# Shaping a nanobody against a bacterial abasic site processing protein

The target is a bacterial abasic site processing protein. The binding site consists mostly of loops, with contributions from helices and strands.

Target sequence: MCGRYTLHAPIEQLAAHFHLLQMQQLTPRFNIAPSQAVPVVRRESSQRELAMLRWGLIPSWAKEEKTSYSMINARAETIATKPAFRSAFRHRRCLIPADGFYEWKSAADGTKQPYYIRRRDGEVFAFAGLWEHWEGETGKCIDSCTIIVTDANKLIRPIHDRMPVILEPADYEAWLNPKNQDTHTLTALLRPYPPEKMDDYPVSRRVNRPANDDPECMVSIS

Starting binder, a 123-residue nanobody: AVQLQASGGGFVQPGGSLRLSCAASGFTSSNYLIGWFRQAPGKEREFVSAIDWSGGYTYYADSVKGRFTISRDNSKNTVYLQMNSLRAEDTATYYCAARDLSKNRPGNPWGYWGQGTQVTVSS

Co-folded model of the target and the binder:
């Protein structure tokens, strides 16, 4: 389950990478966790926008905002049919910027060892995501998102059996376009990222506490 | 070349205060963290605090939260660490360091280091 990641790249780099026309300052983050507001790239009209969404998708039909239905990941294998995701998969796709993510490997002594996983070239990338709009009975509105996950590639498999779907820039427009209803082609994008383009290393258990959101979370212990 | 000059160390009694300075030069952009580390004799170097040069966002190790305050003065290209309520365990050589936020380097991303300044907390 992808439940922690980083985004510390400057807004100028994100704007260049995602072709954003508007810039807003972002706090550099080193331990982004579920339920937090996270930067999301989406396209509702002709322009891409960077918006802050709650990580943990709230289905539009949910009766309350604090519900057991809040979902931080969506499985690529079922998103086209699962009630919480199928409408968003058709109409509300997004990109979730990151520079790396964490996964925990079970150790022989029963403890869990966190690893930091990134592109080998150190560049920013995007998870494939879905977003949803929820409106409560009092008119309160929440926009929320989920990260799409798939089977782990050969690099990640020794650590965890799932990994986030990472999209290539060439696929961003097809994924973001809300009028693109070619679900066969969209589903084909939801594949494990090539392991040869990635690397990983162990980090300290400092990252285990979400409140420890500082640069030391991603420093190698090896 | 990025250069960092730490200063402001000294002797102080427990409960006292000191202010460290890190003069920074040679940056080609504002996309850096400037931070403080410390190392006591026989111990590993540890993170103390950092500040984002452009946005001014701050980070603190748990051991110093509420006692230390990091700040910057961009007109002087200087980062300050105000250390209050000092304790014997704060005794260490303090180092100023910088890292490029635009790069996600593996391992230890703090690529630039200044000379240390000694802080001694003793009665």
């Amino acid at each position: 389950m992808c439940g922690r990641y980083t985004l510390h790249a400057p807004i100028e780099q994100l704007a260049a990478h995602f072709h954003l026309l508007q810039m807003q300052q972002l706090t550099p983050r080193f331990n982004i966790a579920p339920s937090q507001a996270v930067p999301v790239v989406r396209r509702e009209s002709s322009q891409r926008e960077l918006a802050m969404l709650r990580w943990g998708l709230i289905p539009s039909w949910a009766k309350e905002e604090k519900t057991s239905y809040s979902m931080i990941n969506a499985r690529a294998e079922t998103i086209a049919t699962k009630p919480a995701f199928r409408s968003a998969f058709r109409h509300r796709r997004c990109l979730i910027p990151a520079d790396g993510f964490y996964e925990w490997k079970s150790a022989a002594d029963g403890t869990k060892q966190p690893y930091y996983i990134r592109r080998r070239d150190g560049e920013v990338f995007a998870f494939a995501g879905l977003w949803e709009h929820w409106e409560g009975e009092t008119g309160k509105c929440i926009d929320s998102c989920t990260i799409i996950v798939t089977d782990a590639n050969k690099l990640i498999r020794p650590i965890h059996d799932r990994m986030p779907v990472i999209l290539e820039p060439a696929d961003y427009e097809a994924w973001l376009n809300p009028k693109n209803q070619d679900t066969h082609t969209l589903t084909a994008l939801l594949r494990p990222y090539p392991p040869e383009k990635m690397d990983d290393y162990p980090v300290s258990r400092r990252v285990n506490r979400p409140a420890n959101d500082d640069p030391e979370c991603m420093v190698s212990i090896s | 070349a990025v250069q960092l000059q730490a200063s402001g160390g000294g002797f102080v009694q427990p409960g006292g205060s000191l202010r460290l300075s890190c003069a920074a030069s040679g940056f080609t952009s504002s996309n850096y963290l400037i931070g403080w580390f410390r190392q006591a004799p026989g111990k590993e170097r540890e993170f103390v605090s950092a500040i984002d040069w452009s946005g001014g966002y701050t980070y603190y190790a748990d051991s110093v939260k509420g006692r230390f305050t990091i700040s910057r003065d961009n007109s002087k290209n200087t980062v300050y660490l105000q250390m209050n309520s000092l304790r014997a365990e704060d005794t260490a050589t303090y180092y100023c360091a910088a890292r490029d936020l635009s790069k996600n380097r593996p391992g230890n991303p703090w690529g630039y280091w200044g000379q240390g300044t000694q802080v001694t907390v003793s009665s």

Numbering runs sequentially along each chain, without an antibody scheme. Every structure and every effect on binding described here is computed, not measured. Each step mutates the parent sequence, meaning the best design so far, and is compared with it.

## Step 1: N104L

How does N104L rate as a change to binding?

Very harmful, the prediction says. In CDR3, Asn104 hydrogen-bonds to the target's Tyr116 and the backbone of its Asp99. Leucine is similar in size, but its side chain cannot form these bonds, which probably explains why no reliable complex emerges.

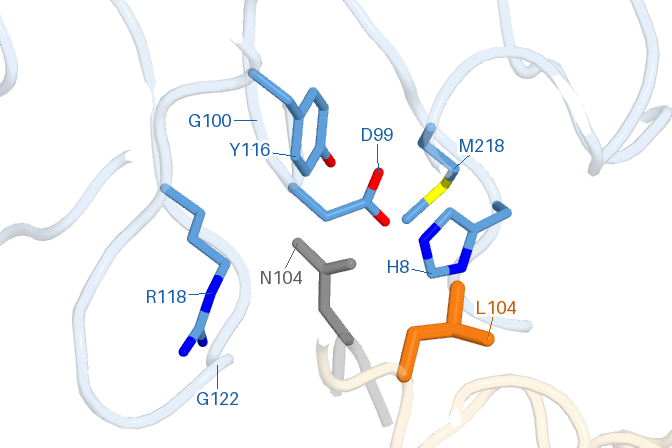
N104L overlaid on the parent pose, with the old side chain gray, the new one orange, and target residues including Asp99 and Tyr116 blue. Only one of the repeated predictions is pictured each time, with dashes for its possible hydrogen bonds; the text counts only contacts that most of the models share.

## Step 2: G107Q

True or false: G107Q strengthens binding?

False; predicted binding gets much weaker. Gly107 in CDR3 makes a backbone-to-backbone hydrogen bond with target Ser220. The variant's placement is uncertain, but such a close approach may depend on glycine's small size and flexibility.

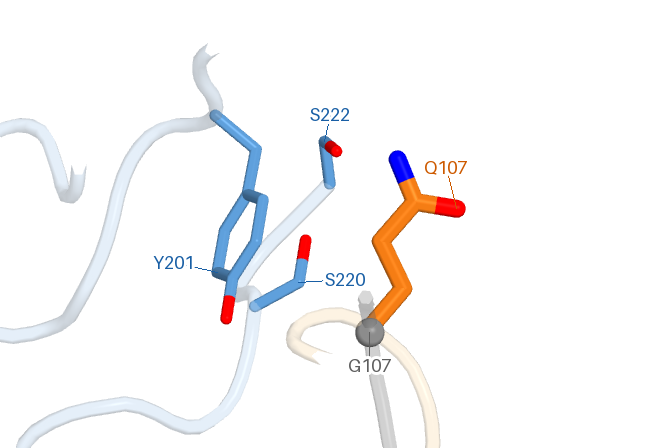
G107Q overlaid on the parent pose near target Tyr201 and Ser220.

## Step 3: L101I

Does L101I reduce the binder's hold?

Yes, the predicted hold is reduced. CDR3's Leu101 rests against target His8, Pro10 and Pro28, and its backbone bonds to His8. Isoleucine, which yields no dependable pose, branches closer to the backbone and may fit less well despite being similarly hydrophobic.

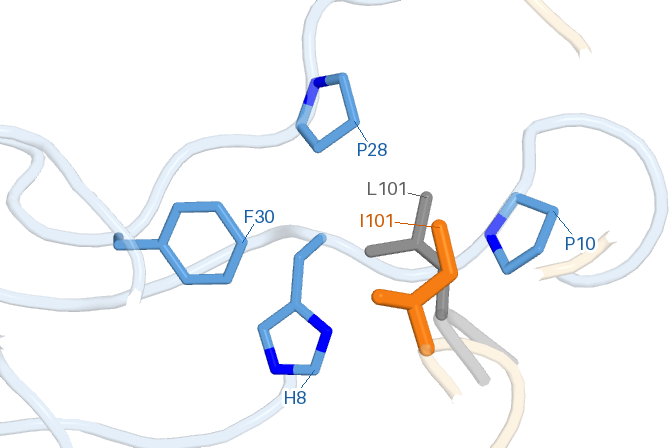
L101I beside target His8, Pro10 and Pro28.

## Step 4: L33A

Does the L33A variant bind more tightly than the parent sequence?

No; modelled binding is far weaker. Leu33 in CDR1 touches target Pro215. Alanine is probably too short to reach that ring, and the binder has no settled position.

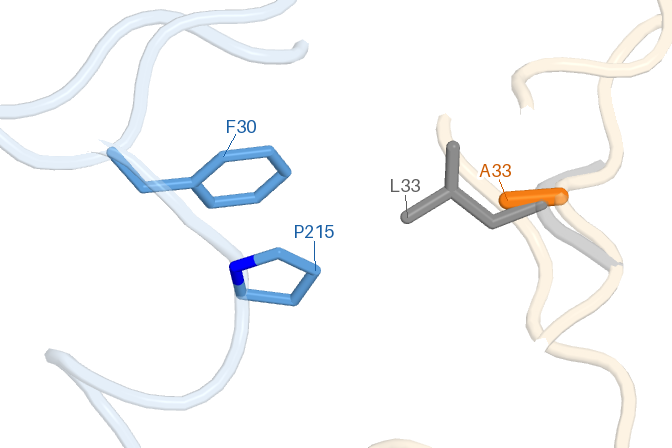
L33A overlaid on the parent pose near target Phe30 and Pro215.

## Step 5: Y59L

Should I expect Y59L to boost binding?

No, expect a steep decline. Tyr59 in CDR2 hydrogen-bonds to the backbone of target Pro28 and lies against Phe30, Asp214 and Pro215. Leucine lacks both the hydroxyl and the broad ring, a likely reason the complex becomes uncertain.

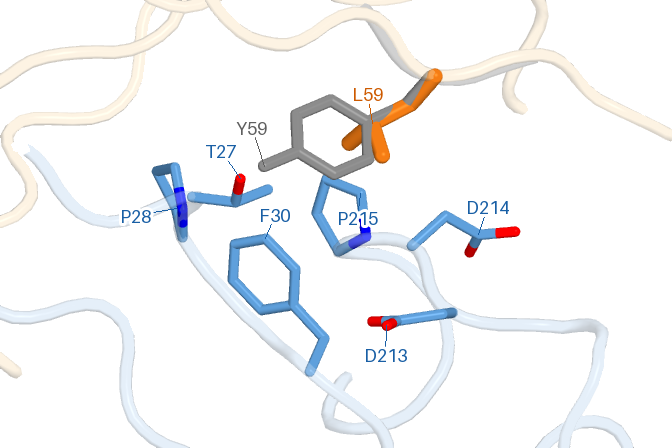
Y59L overlaid on the parent pose near target Pro28, Phe30 and Asp214.

## Step 6: Y57F

How does Y57F rate as a modification?

Harmful to predicted binding. CDR2's Tyr57 lies along target Leu26, Thr27 and Pro28. Phenylalanine removes only the hydroxyl, which has no identified bond to the target, so the contacts do not explain the loss of a reliable pose.

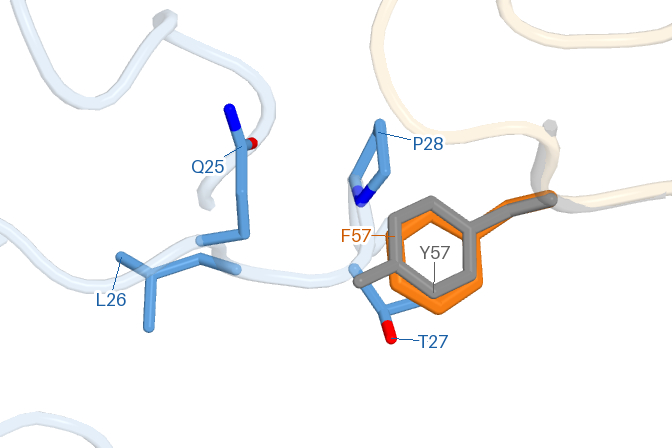
Y57F overlaid on the parent pose near target Leu26, Thr27 and Pro28.

## Step 7: L33Y, D52V and Y57I

Is it true that L33Y, D52V and Y57I together strengthen binding?

No; computed binding gets weaker. Binder Leu33 meets target Pro215, while Asp52 and Tyr57 in CDR2 meet target Pro28. Reshaping all three may spoil the fit around these prolines, but the new arrangement is unclear and no single mutation can be blamed.

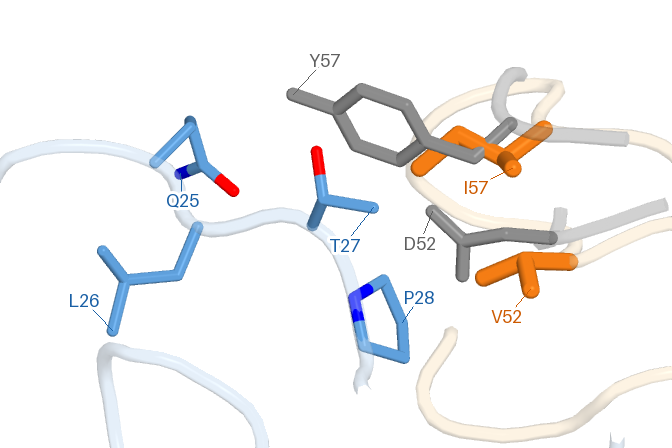
Y57I and D52V beside target Thr27 and Pro28.

## Step 8: W53L

Does W53L loosen the binder's hold?

No, the predicted hold becomes firmer, and W53L joins the parent sequence. Neither residue at this CDR2 position steadily touches the target. Neighbouring Ser54 gains a hydrogen bond to target Gln25, while binder Phe47 and Tyr57 lose contact with target Pro215 and Leu26, respectively. The smaller side chain may let the loop settle differently.

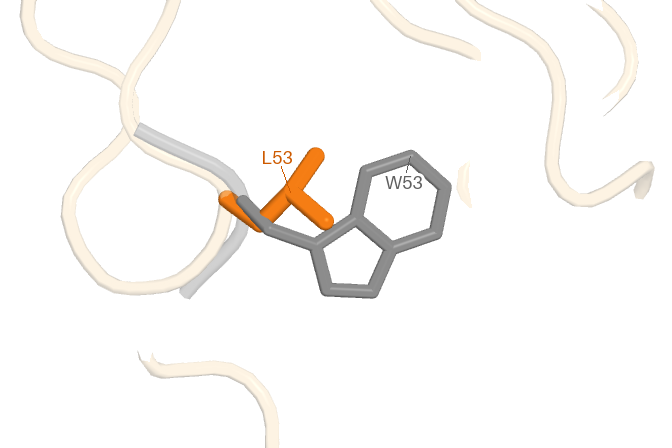
W53L, with no target residue close enough to draw.

## Step 9: N104L

With Leu53 in place, does N104L bind more tightly than the parent sequence?

No; predicted binding is again far weaker, with no trustworthy pose. Asn104 still bonds to target Asp99 and Tyr116 in the parent sequence, and the CDR2 change apparently cannot compensate for losing it.

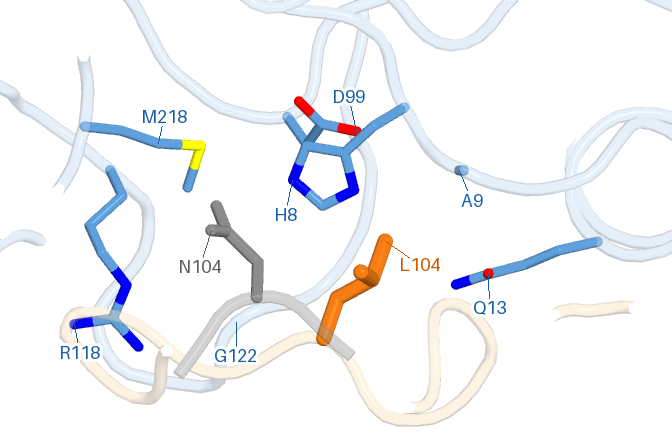
N104L overlaid on the parent pose near target His8, Asp99 and Arg118.

## Step 10: R105Q

Should I expect a boost from R105Q?

Yes, a boost is predicted, and R105Q is carried forward. Arginine and glutamine at this CDR3 position both only graze target Tyr201. Binder Asn104 gains a hydrogen bond to target His8, while Ser102 loses its backbone bond to target Gln13, so the benefit may be indirect.

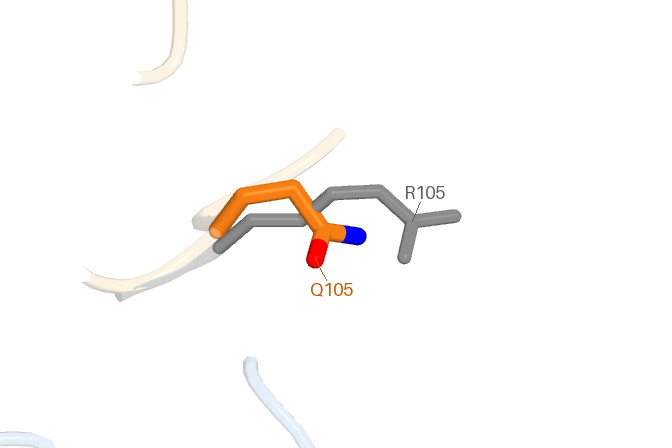
R105Q, with no target residue near enough to show.

## Step 11: Y57L, S102G and N104S

How do Y57L, S102G and N104S rate together?

Very harmful to modelled binding. Binder Tyr57 had touched target Thr27 and Pro28, and Ser102 target Pro10. Serine at 104 is polar but may be too short for asparagine's bonds. The variant has no clear placement, and the effects cannot be separated.

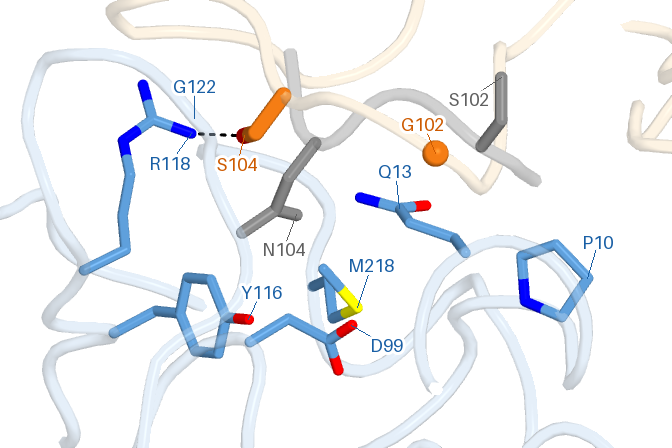
N104S and S102G near target Pro10, Asp99 and Tyr116.

## Step 12: Y57W, N104L and G107S

True or false: combining Y57W, N104L and G107S strengthens binding?

False; predicted binding falls sharply, leaving no credible pose. N104L was damaging alone and could suffice. A larger ring beside target Pro28 and a new side chain near target Ser220 cannot be judged separately.

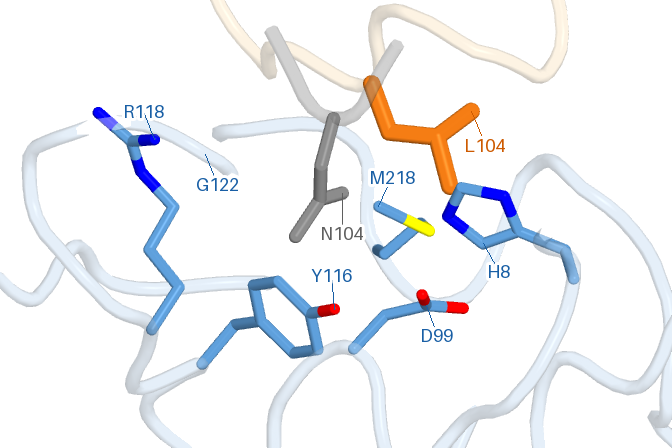
N104L overlaid on the parent pose near target Asp99, Tyr116 and Arg118.

## Step 13: N104F

Does N104F reduce the hold on the target?

Yes, the computed hold is greatly reduced. Phenylalanine cannot replace Asn104's hydrogen bonds to target His8, Asp99 and Tyr116, and its ring may crowd this polar niche. No convincing complex results.

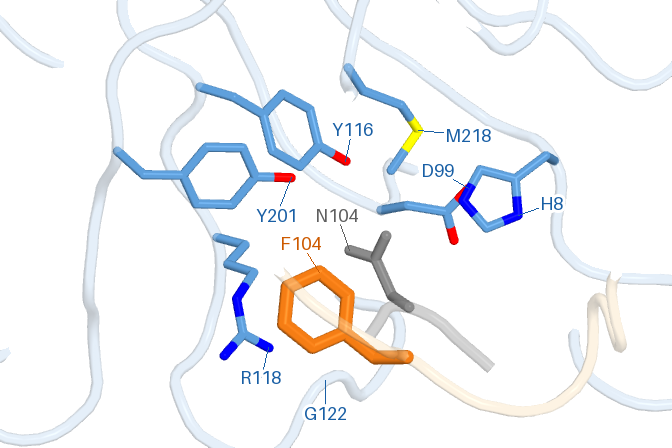
N104F overlaid on the parent pose near target His8, Asp99 and Tyr116.

## Step 14: D52I

Does the D52I variant bind more tightly than the parent sequence?

No; predicted binding is far weaker. Asp52 touches target Pro28, whereas Ile52 meets Phe30 in a shifted pose. Binder Leu33 loses target Phe30, and framework residues Phe37 and Phe47 lose target Glu216 and Asp214, respectively. In this sequence context, the shift seems to cost more than the new contact provides.

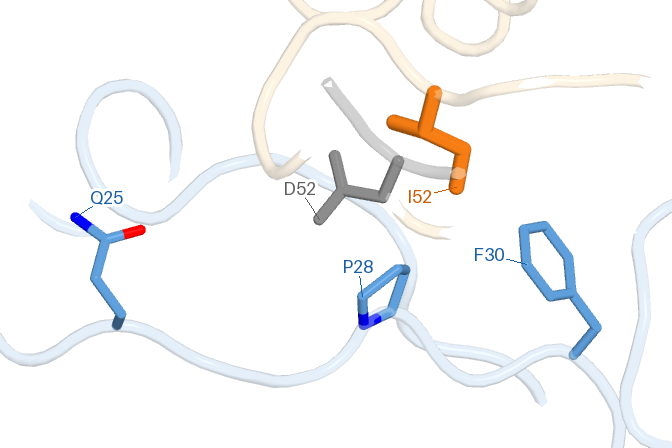
D52I beside target Gln25, Pro28 and Phe30.

## Step 15: G111A

Should I expect G111A to boost binding?

No, expect essentially no change, and the parent sequence stays. Neither residue at this CDR3 position makes lasting target contact, although binder Ser102 regains its backbone bond to target Gln13.

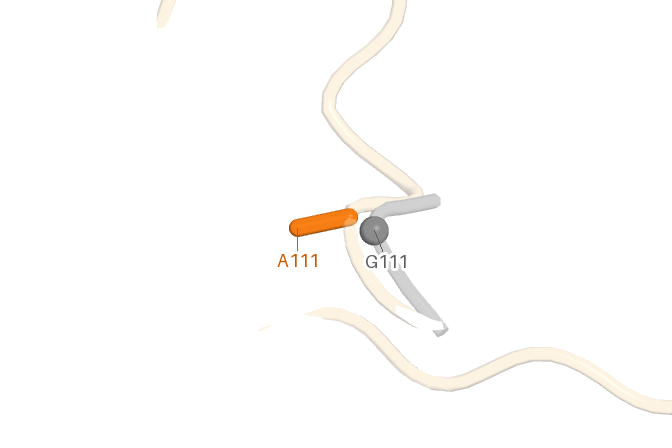
G111A, with no target residue within drawing range.

## Step 16: L33V, R99S and N104V

How does the combination of L33V, R99S and N104V rate?

Very harmful, according to the prediction, with no reliable pose. Binder Leu33 touches target Phe30 and Pro215, and CDR3's Arg99 rests on that proline and bonds to its backbone. Both become shorter while position 104 loses its amide; any of these changes could contribute.

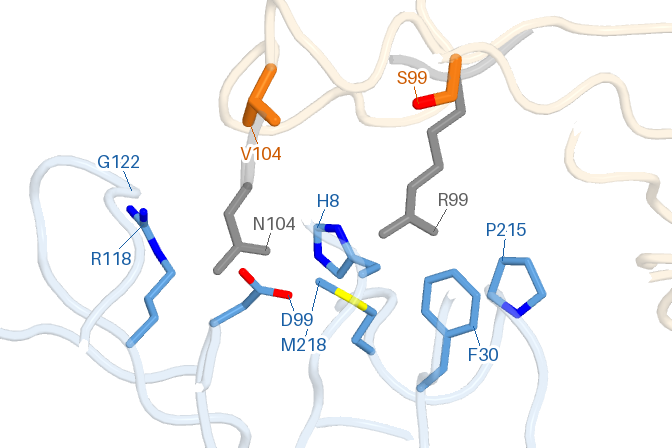
N104V and R99S overlaid on the parent pose near target His8, Asp99 and Pro215.

## Step 17: D52I, R99F and G111A

Is it true that D52I, R99F and G111A together strengthen binding?

Yes, predicted binding improves, and all three are kept. Phe99 gives up arginine's hydrogen bond but contacts target His8 and Phe30 as well as Pro215. Ile52 stays on target Pro28, and Ala111 has no steady contact.

Binder Leu101 trades packing against target His8 for Pro10, while the backbones of Ser102 and Gly107 gain bonds to target Gln13 and Tyr201, respectively. Binder Phe47 loses target Asp214, and Asp62 loses its salt bridge to target Arg209.

Alone, D52I was very harmful and G111A neutral. Phe99 may fill space beside target Phe30 and so keep Ile52 in place, but R99F was never tried alone, so the credit belongs to the combination.

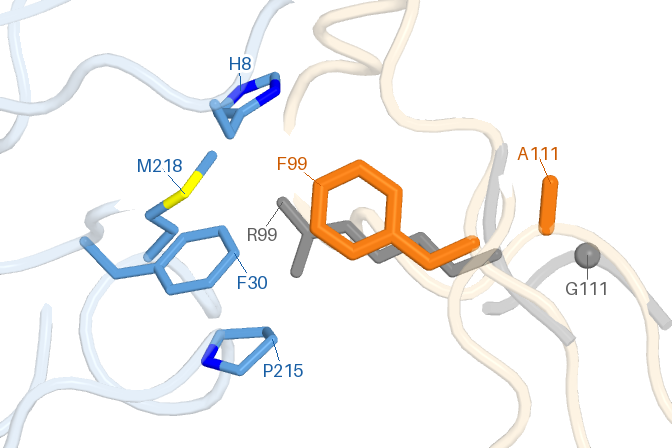
R99F and G111A with target His8, Phe30 and Pro215.

## What does this target want from a binder?

The best design carries D52I, W53L, R99F, R105Q and G111A. It is predicted to bind far better than the start, with a confidently modelled interface.

Final sequence: AVQLQASGGGFVQPGGSLRLSCAASGFTSSNYLIGWFRQAPGKEREFVSAIILSGGYTYYADSVKGRFTISRDNSKNTVYLQMNSLRAEDTATYYCAAFDLSKNQPGNPWAYWGQGTQVTVSS

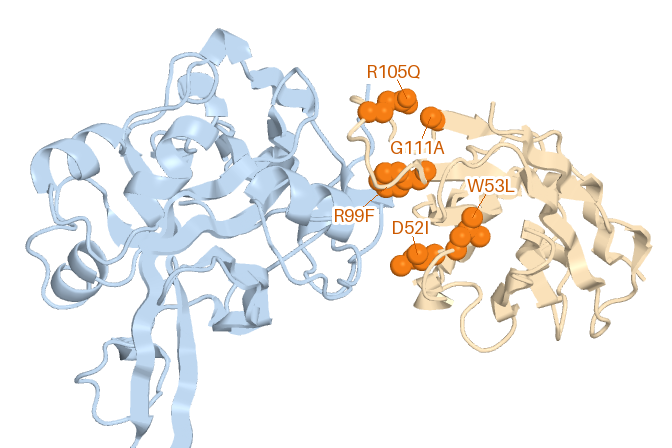
The final complex, with the target pale blue, the binder pale orange and the changed side chains as orange spheres.

The predictions favor a polar anchor in CDR3: Asn104 bonding to target Asp99, Tyr116 and, through its own backbone, Arg118, with Gly107 lying close to target Ser220.

They also favor well-fitted hydrophobic and aromatic side chains over target Pro28, Phe30 and Pro215. Binder Leu33, Tyr59 and Leu101 serve here, joined by Ile52 and Phe99 introduced together with Ala111. At nearby position 57, tyrosine is preferred to phenylalanine. Positions with little direct contact matter too, as Leu53 and Gln105 show.

The predictions argue against hydrophobic replacements at 104, a bulky residue at 107, trimming 33 or 59, isoleucine at 101, and D52I on its own.